The target is the iron-only hydrogenase system regulator from Sporomusaceae, possibly a single domain of it.

Target sequence: MNSTLRIVLGNTERTAEEVISFFRHHVDDFAGLHMEAVETNPQRVGQLIIDVQAPSESVDTAKLRKMLNETGECMFQVDSIEKR

Starting minibinder sequence: SEEEERELLEDVRRILQKYLNNLKEGKISLEELIERAKRFIERVSAENPPEVARKLEELYEEAVREAEEFVQ

Folding the sequences together gives this model.
């Protein structure tokens, strides 16, 4: 059973495609998972929202947020992760 | 609208400041700052009228000037 992890990223010049590529190649937990960019607020520059389809039981979101912030330090900040 | 333009310029300024801070902390090179900022400004400019694109270019030039002065 899968749920959606909604990852909100901020303060970034990267495109959604660049972030998804980074997630796929450098985040073991995301290897092989379906990821999609979600439309963001057109009035705000520098926000990305990525939905990742992951097993429902898989992840402590606080731990994941910390790891992604460390891994992506210079590229983006992770503002939130929600299971949906 | 003028409010939307102001917010966009402020968002861009914040992102350029992040690059400057990363440079000053030794996390990225001057070359990386210039390449990333140029690509970013070009992408945002393409979605905006020429008069806004001119202001975005001014922000880019200002950031690069500050970065170059820091490295000197």
């Amino acid at each position: 059973m899968n749920s959606t992890l909604r990852i909100v990223l901020g303060n970034t010049e990267r495109t959604a495609e660049e972030v998804i590529s980074f997630f796929r190649h450098h985040v073991d937990d995301f290897a092989g998972l379906h990821m999609e960019a979600v439309e963001t607020n057109p009035q705000r520059v520098g926000q990305l929202i990525i939905d990742v389809q992951a097993p429902s039981e898989s992840v402590d979101t606080a731990k994941l947020r910390k790891m992604l912030n460390e891994t992506g330090e210079c590229m983006f900040q992770v503002d939130s992760i929600e299971k949906r | 609208s003028e409010e939307e333009e102001r917010e966009l310029l402020e968002d861009v300024r914040r992102i350029l400041q992040k690059y400057l801070n990363n440079l000053k902390e030794g996390k990225i090179s001057l070359e990386e700052l210039i390449e990333r900022a140029k690509r970013f400004i070009e992408r945002v400019s393409a979605e905006n009228p020429p008069e806004v694109a001119r202001k975005l270019e001014e922000l880019y030039e200002e950031a690069v000037r500050e970065a170059e002065e820091f490295v000197q």

All structures and binding effects described here are computed predictions, and nothing has been measured.

## Mutant 1: I15T/N22R

I15T/N22R is predicted to be severely damaging relative to the starting design. Binder I15, on helix 1, rests against target N11 and V45, while binder N22 only grazes target C74. The mutations trim a hydrophobic side chain and add a long cationic one. The mutant cannot be placed reliably on the target, so its contacts offer no explanation. The starting sequence remains the working design.

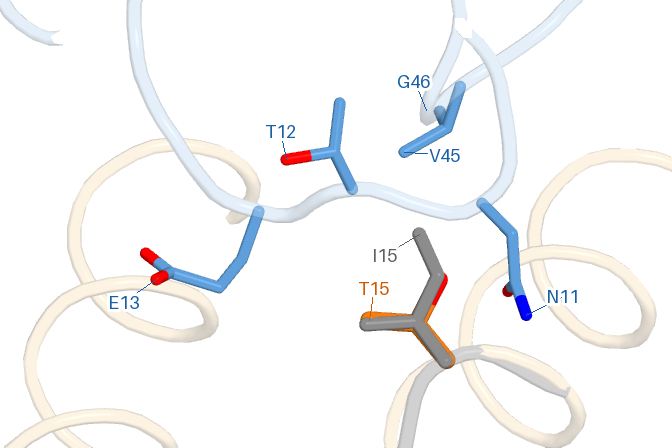
I15T is overlaid on the earlier pose, with the old side chain gray, the new one orange, and target N11, T12, E13, V45 and G46 blue. Each close-up shows one of several predicted models, with close polar atoms joined by dashes; a bond that most other predictions lack is treated as absent in the text.

## Mutant 2: E7Q/Y19L

E7Q/Y19L is expected to enhance affinity greatly. On helix 1, binder E7 has no lasting partner, whereas Q7 lies against target R44. Binder L19 gives up the tyrosine's hydrogen bond to target E13 and only brushes it. Meanwhile, binder K18 trades a hydrogen bond to the target C74 backbone for a salt bridge with E13, and binder I15 gains contact with target T12 and G46. The smaller leucine may let the helix settle differently, though neither mutation is tested alone. Both enter the working design.

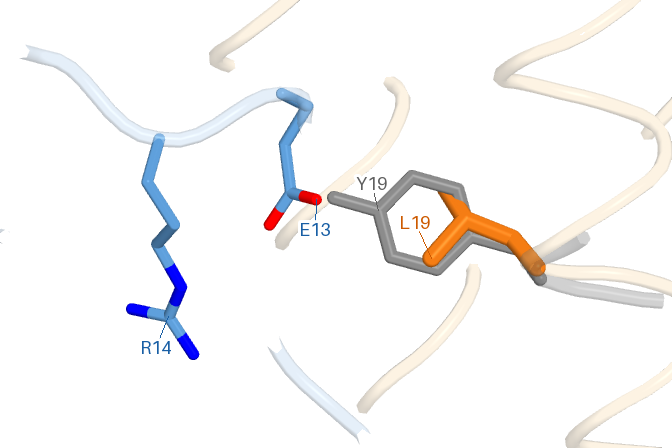
Y19L is shown with target E13 and R14.

## Mutant 3: K27S/R43Y

The K27S/R43Y mutant is predicted to bind far more weakly than the working design. Binder K27, in a loop, pairs with target E73 and touches C74. Binder R43, on helix 2, hydrogen-bonds to the target E13 backbone and leans on target T15. No dependable binding mode emerges, perhaps because two separate polar anchors change at once. Neither mutation is kept.

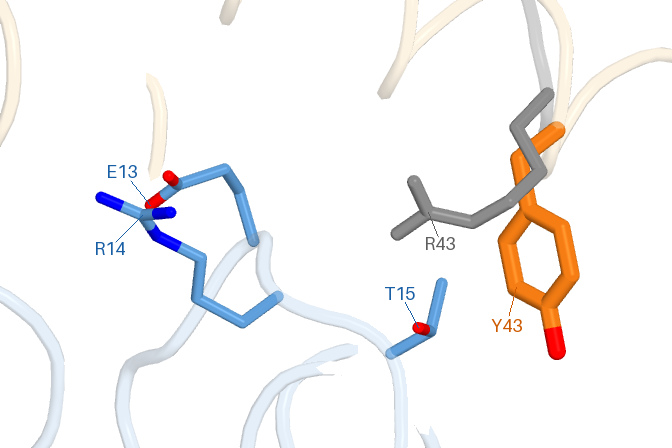
R43Y appears beside target E13, R14 and T15.

## Mutant 4: V12M/R36L

V12M/R36L is predicted to diminish binding sharply and is dropped. Binder V12 scarcely reaches target V45, but binder R36, on helix 2, forms a salt bridge with target E13 and a hydrogen bond to the target C74 backbone. Leucine can make neither bond. That is a plausible cause, although the mutant's placement is uncertain and the longer methionine could also contribute.

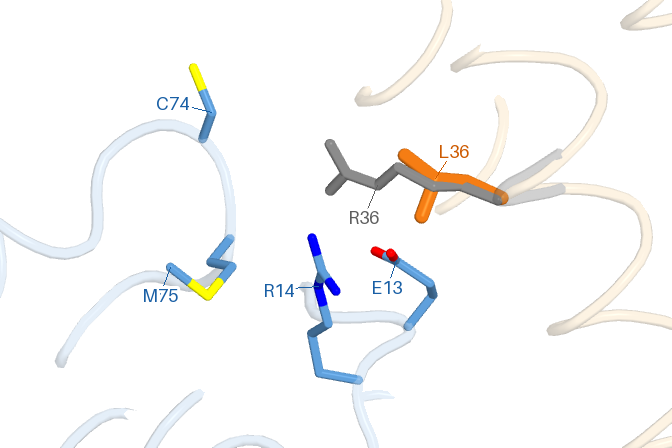
R36L is superimposed on the earlier pose near target E13, R14, C74 and M75.

## Mutant 5: I15T/F40E

I15T/F40E is expected to reduce affinity substantially. Binder I15 and F40 converge from the two helices on target E13 and V45. Glutamate at position 40 would replace an aromatic surface with a negative charge near target E13, which seems unfavorable. Without a trustworthy model of the complex, the threonine's share is unclear. The working design is unchanged.

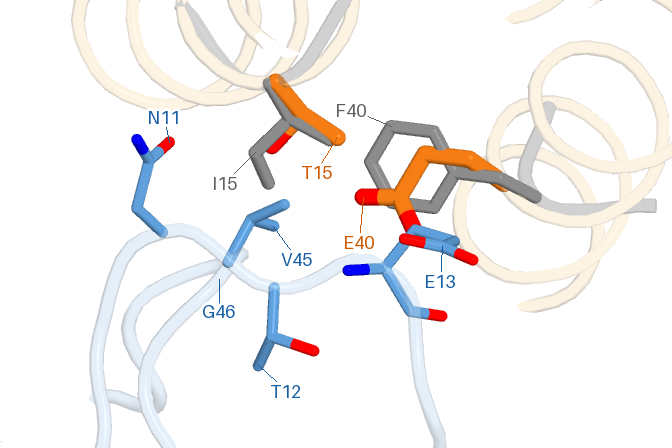
I15T/F40E is overlaid on the earlier pose with target N11, T12, E13, V45 and G46.

## Mutant 6: D11Q/K18Q

D11Q/K18Q is predicted to be damaging and is not kept. Helix 1 loses two salt bridges, from binder D11 to target R44 and from binder K18 to target E13. Q11 still touches target V45 and adds a hydrogen bond to its backbone, while Q18 hardly meets target N11. Binder Q7 and I15 also lose contact with target R44 and G46, respectively. The new hydrogen bond apparently does not offset these combined losses.

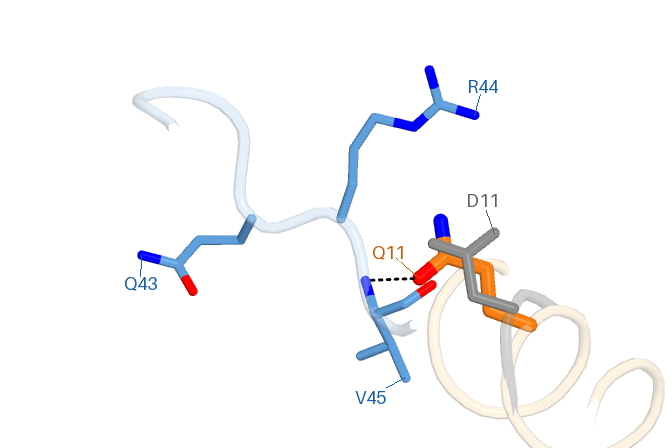
D11Q is shown with target Q43, R44 and V45.

## Mutant 7: D11A/R43Y

With D11A/R43Y, the design is predicted to bind much more weakly. Binder A11 lacks the salt bridge to target R44 and only skims V45. Binder Y43 finds no stable partner, whereas arginine engages the target E13 backbone and target T15. Both helices lose contacts, which probably accounts for the decline. The pair is discarded.

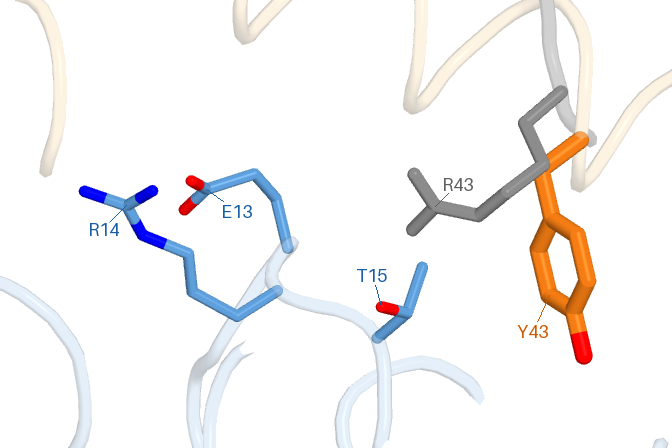
R43Y is drawn alongside target E13, R14 and T15.

## Mutant 8: D11M/F40K

D11M/F40K is predicted to be highly damaging, and the working design stands. Methionine cannot reproduce binder D11's charge pairing with target R44. Lysine at binder position 40 could in principle attract target E13, but lacks the broad ring that covers both E13 and V45. Either loss may matter, as the modelled complex is too uncertain to show new contacts.

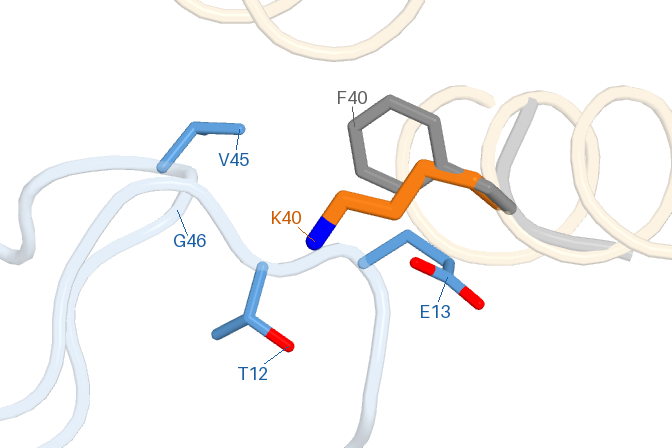
F40K is placed on the earlier pose beside target T12, E13, V45 and G46.

## Mutant 9: R14S/I15F

R14S/I15F is expected to reduce affinity greatly and is set aside. Serine removes the positive charge of binder R14 from the vicinity of target R44, which would ordinarily seem helpful. Binder I15, however, nestles among target T12, E13, V45 and G46, where a phenyl ring may be too bulky. No convincing bound arrangement is found to check this inference.

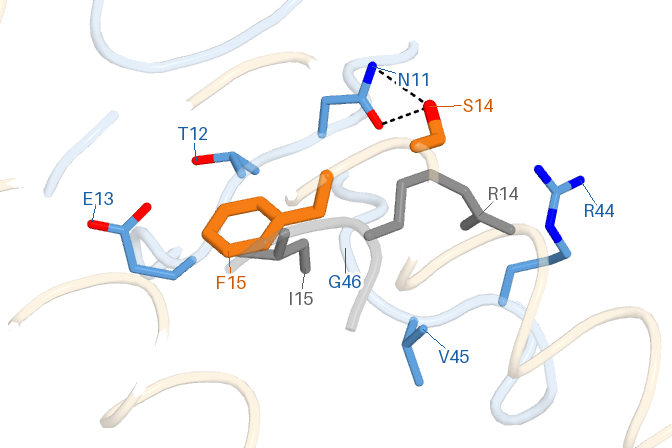
R14S/I15F is shown with target N11, T12, E13, R44, V45 and G46.

## Mutant 10: D11Y/R43D

D11Y/R43D is predicted to diminish binding severely. Tyrosine removes the binder charge that pairs with target R44. Aspartate is much shorter than binder R43 and cannot donate a hydrogen bond to the target E13 backbone, and it may also be repelled by that glutamate. The mutant's position on the target is unresolved, and neither mutation goes forward.

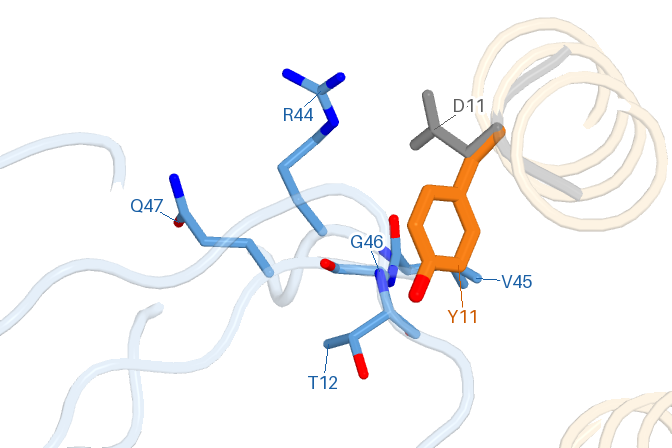
D11Y is overlaid on the earlier pose with target T12, R44, V45, G46 and Q47.

## Mutant 11: L8A/F40W

The L8A/F40W mutant is predicted to bind far more weakly and is not retained. Binder L8 and F40 both press against target V45. Alanine shrinks one side of this hydrophobic cluster and tryptophan enlarges the other, leaving no well-defined complex. The fit around V45 may depend on shape as well as hydrophobicity.

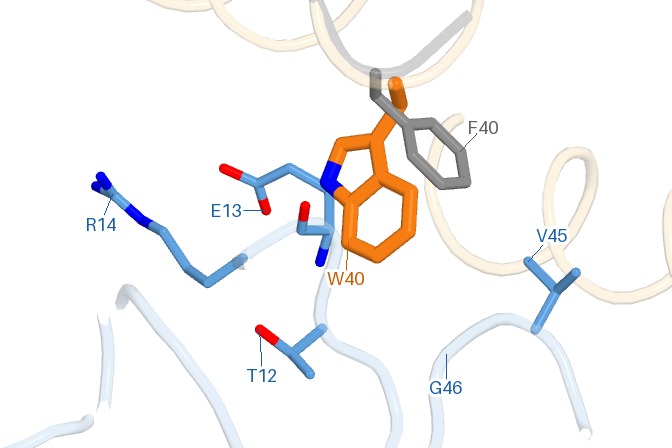
F40W is superimposed on the earlier pose near target T12, E13, R14, V45 and G46.

## Mutant 12: D11E/R36Q

D11E/R36Q is predicted to be strongly damaging. Glutamate preserves the binder's negative charge opposite target R44 but extends its reach. Glutamine can still form hydrogen bonds, yet cannot replace binder R36's salt bridge with target E13. Together with mutant 4, this suggests that the arginine matters, though neither mutant isolates it or yields a reliable complex. The working design keeps D11 and R36.

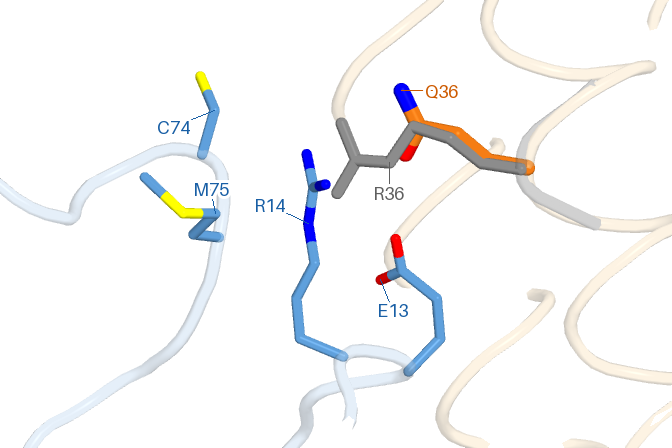
R36Q is placed on the earlier pose with target E13, R14, C74 and M75.

## Mutant 13: I15Y/R43K

I15Y/R43K is expected to reduce affinity steeply and is dropped. As in mutant 9, an aromatic ring at binder position 15 may crowd the target loops carrying T12 and V45. Lysine keeps the charge of binder R43 but may not reproduce its hydrogen bond to the target E13 backbone. The binding mode is too uncertain to separate these possibilities.

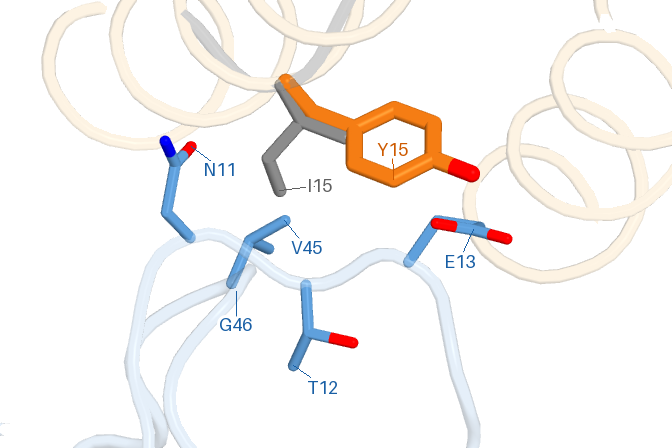
I15Y is overlaid on the earlier pose among target N11, T12, E13, V45 and G46.

## Mutant 14: I15T/K18A

I15T/K18A is predicted to be advantageous and becomes the working design. Binder T15 stays against target T12 and E13 but lets go of V45 and G46. Binder A18 still touches target N11, without lysine's salt bridge to E13. Elsewhere, binder N22 gains a hydrogen bond to the target C74 backbone, and binder K27 shifts its packing from target C74 to E73. Two smaller side chains may let helix 1 seat more comfortably. Since I15T also appears in mutants 1 and 5, its outcome seems to depend on the accompanying mutation.

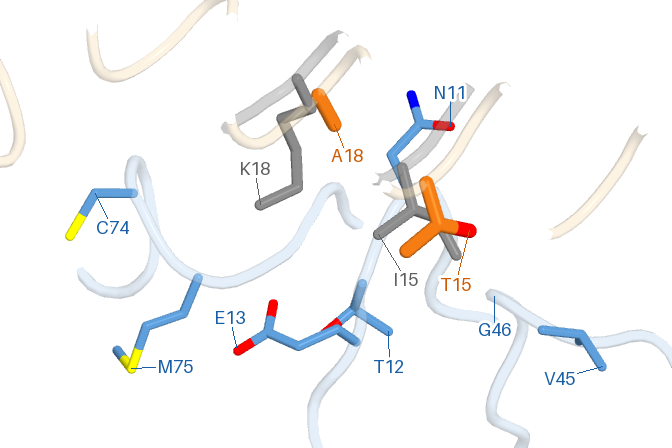
I15T/K18A is shown with target N11, T12, E13, V45, G46, C74 and M75.

## Mutant 15: N22R/R39E

N22R/R39E is predicted to boost binding, and both mutations are carried forward. Binder N22 engages only target C74, whereas R22 hydrogen-bonds to the backbones of target N11, E73 and F76 and lies along C74, M75 and F76. Arginine's reach and multiple donors suit such exposed loop backbone. On helix 2, binder E39 loses arginine's salt bridge to target E18 and only grazes target R14. The contacts point to R22, but its effect is not isolated. The contrast with mutant 1 suggests that it needs suitable surroundings, perhaps the smaller binder residues now at 18 and 19.

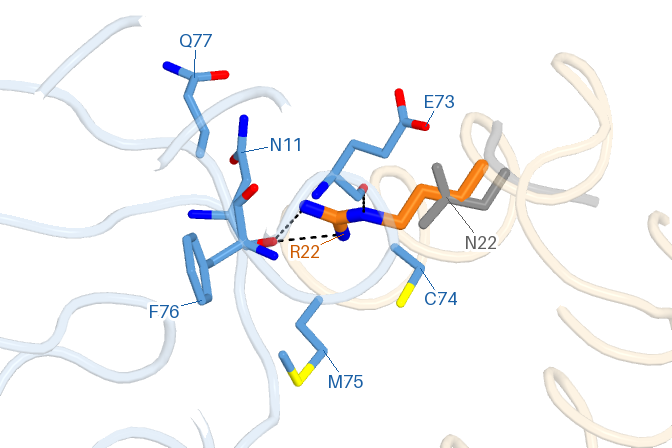
N22R appears with target N11, E73, C74, M75, F76 and Q77.

## Mutant 16: R22I/F40V

With R22I/F40V, the design is predicted to bind much more weakly. Isoleucine cannot supply binder R22's hydrogen bonds to the target backbone, and valine offers less surface than binder F40 to target E13 and V45. Either could explain why no credible complex is obtained. The working design retains R22 and F40.

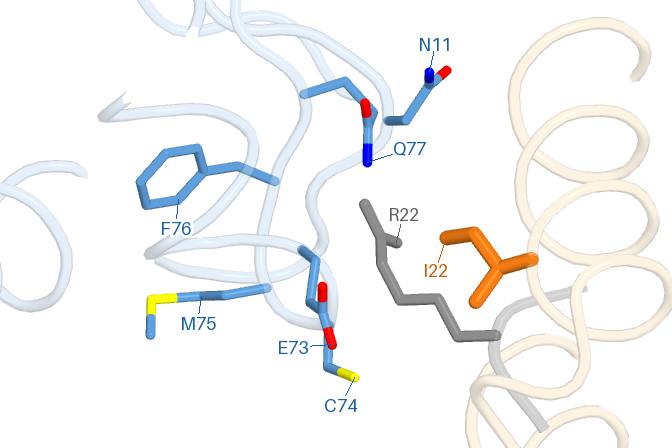
R22I is drawn with target N11, E73, C74, M75, F76 and Q77.

## Mutant 17: D11S/R14K

D11S/R14K is predicted to be tolerated, leaving binding essentially unchanged. Binder S11 exchanges the salt bridge with target R44 for hydrogen bonds to the target Q43 and V45 backbones, and rests against R44 and V45. Binder K14 avoids arginine's close approach to target R44 and just reaches N11. Binder E4 and L8 also gain contacts with target Q43. Gains and losses appear to balance, and the mutations are not adopted.

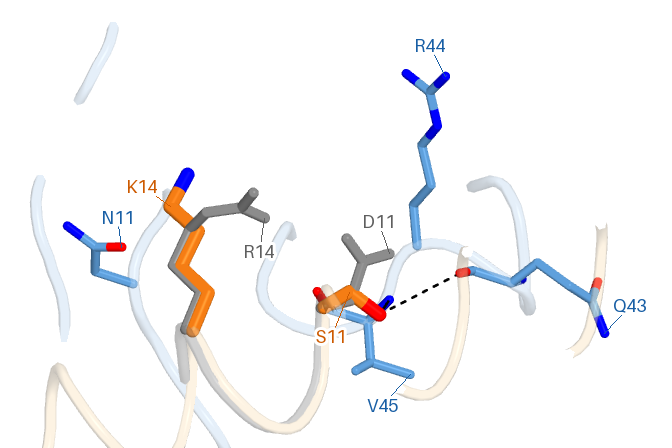
D11S/R14K is shown with target N11, Q43, R44 and V45.

## The resulting design

The best design overall is mutant 15, which carries E7Q/I15T/K18A/Y19L/N22R/R39E. It is predicted to bind far more tightly than the starting design, with a confidently modelled interface.

Final sequence: SEEEERQLLEDVRRTLQALLNRLKEGKISLEELIERAKEFIERVSAENPPEVARKLEELYEEAVREAEEFVQ

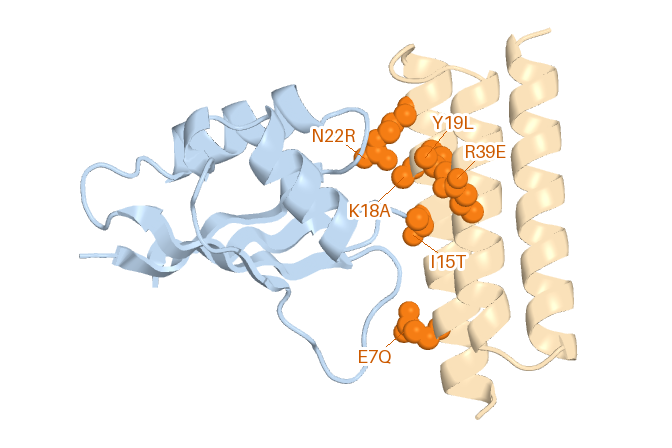
The whole final complex shows the target in pale blue and the binder in pale orange, with side chains that differ from the start as orange spheres.

## What this target wants from a binder

The predictions favor two helices spanning the target loops at N11–T15, R44–G46 and E73–F76. Because mutations come in pairs, preferences at single positions are inferences.

Target V45 is best served by hydrophobic binder L8 and F40, and every mutant that replaces F40 is predicted to bind far more weakly. Arginine is favored at binder positions 22, 36 and 43, where it hydrogen-bonds to loop backbone, with R36 also pairing with target E13. Binder position 11 suits aspartate opposite target R44, or a serine that bonds to the nearby backbone when accompanied by R14K. Facing target N11–E13, the favored binder combination is compact: T15, A18 and L19.

The predictions argue against aromatic bulk at binder position 15, a charged or resized residue at 40, and replacing any of the three anchoring arginines. They do not favor preserving every salt bridge, since those from binder K18 and R39 are both lost in mutants expected to bind more tightly.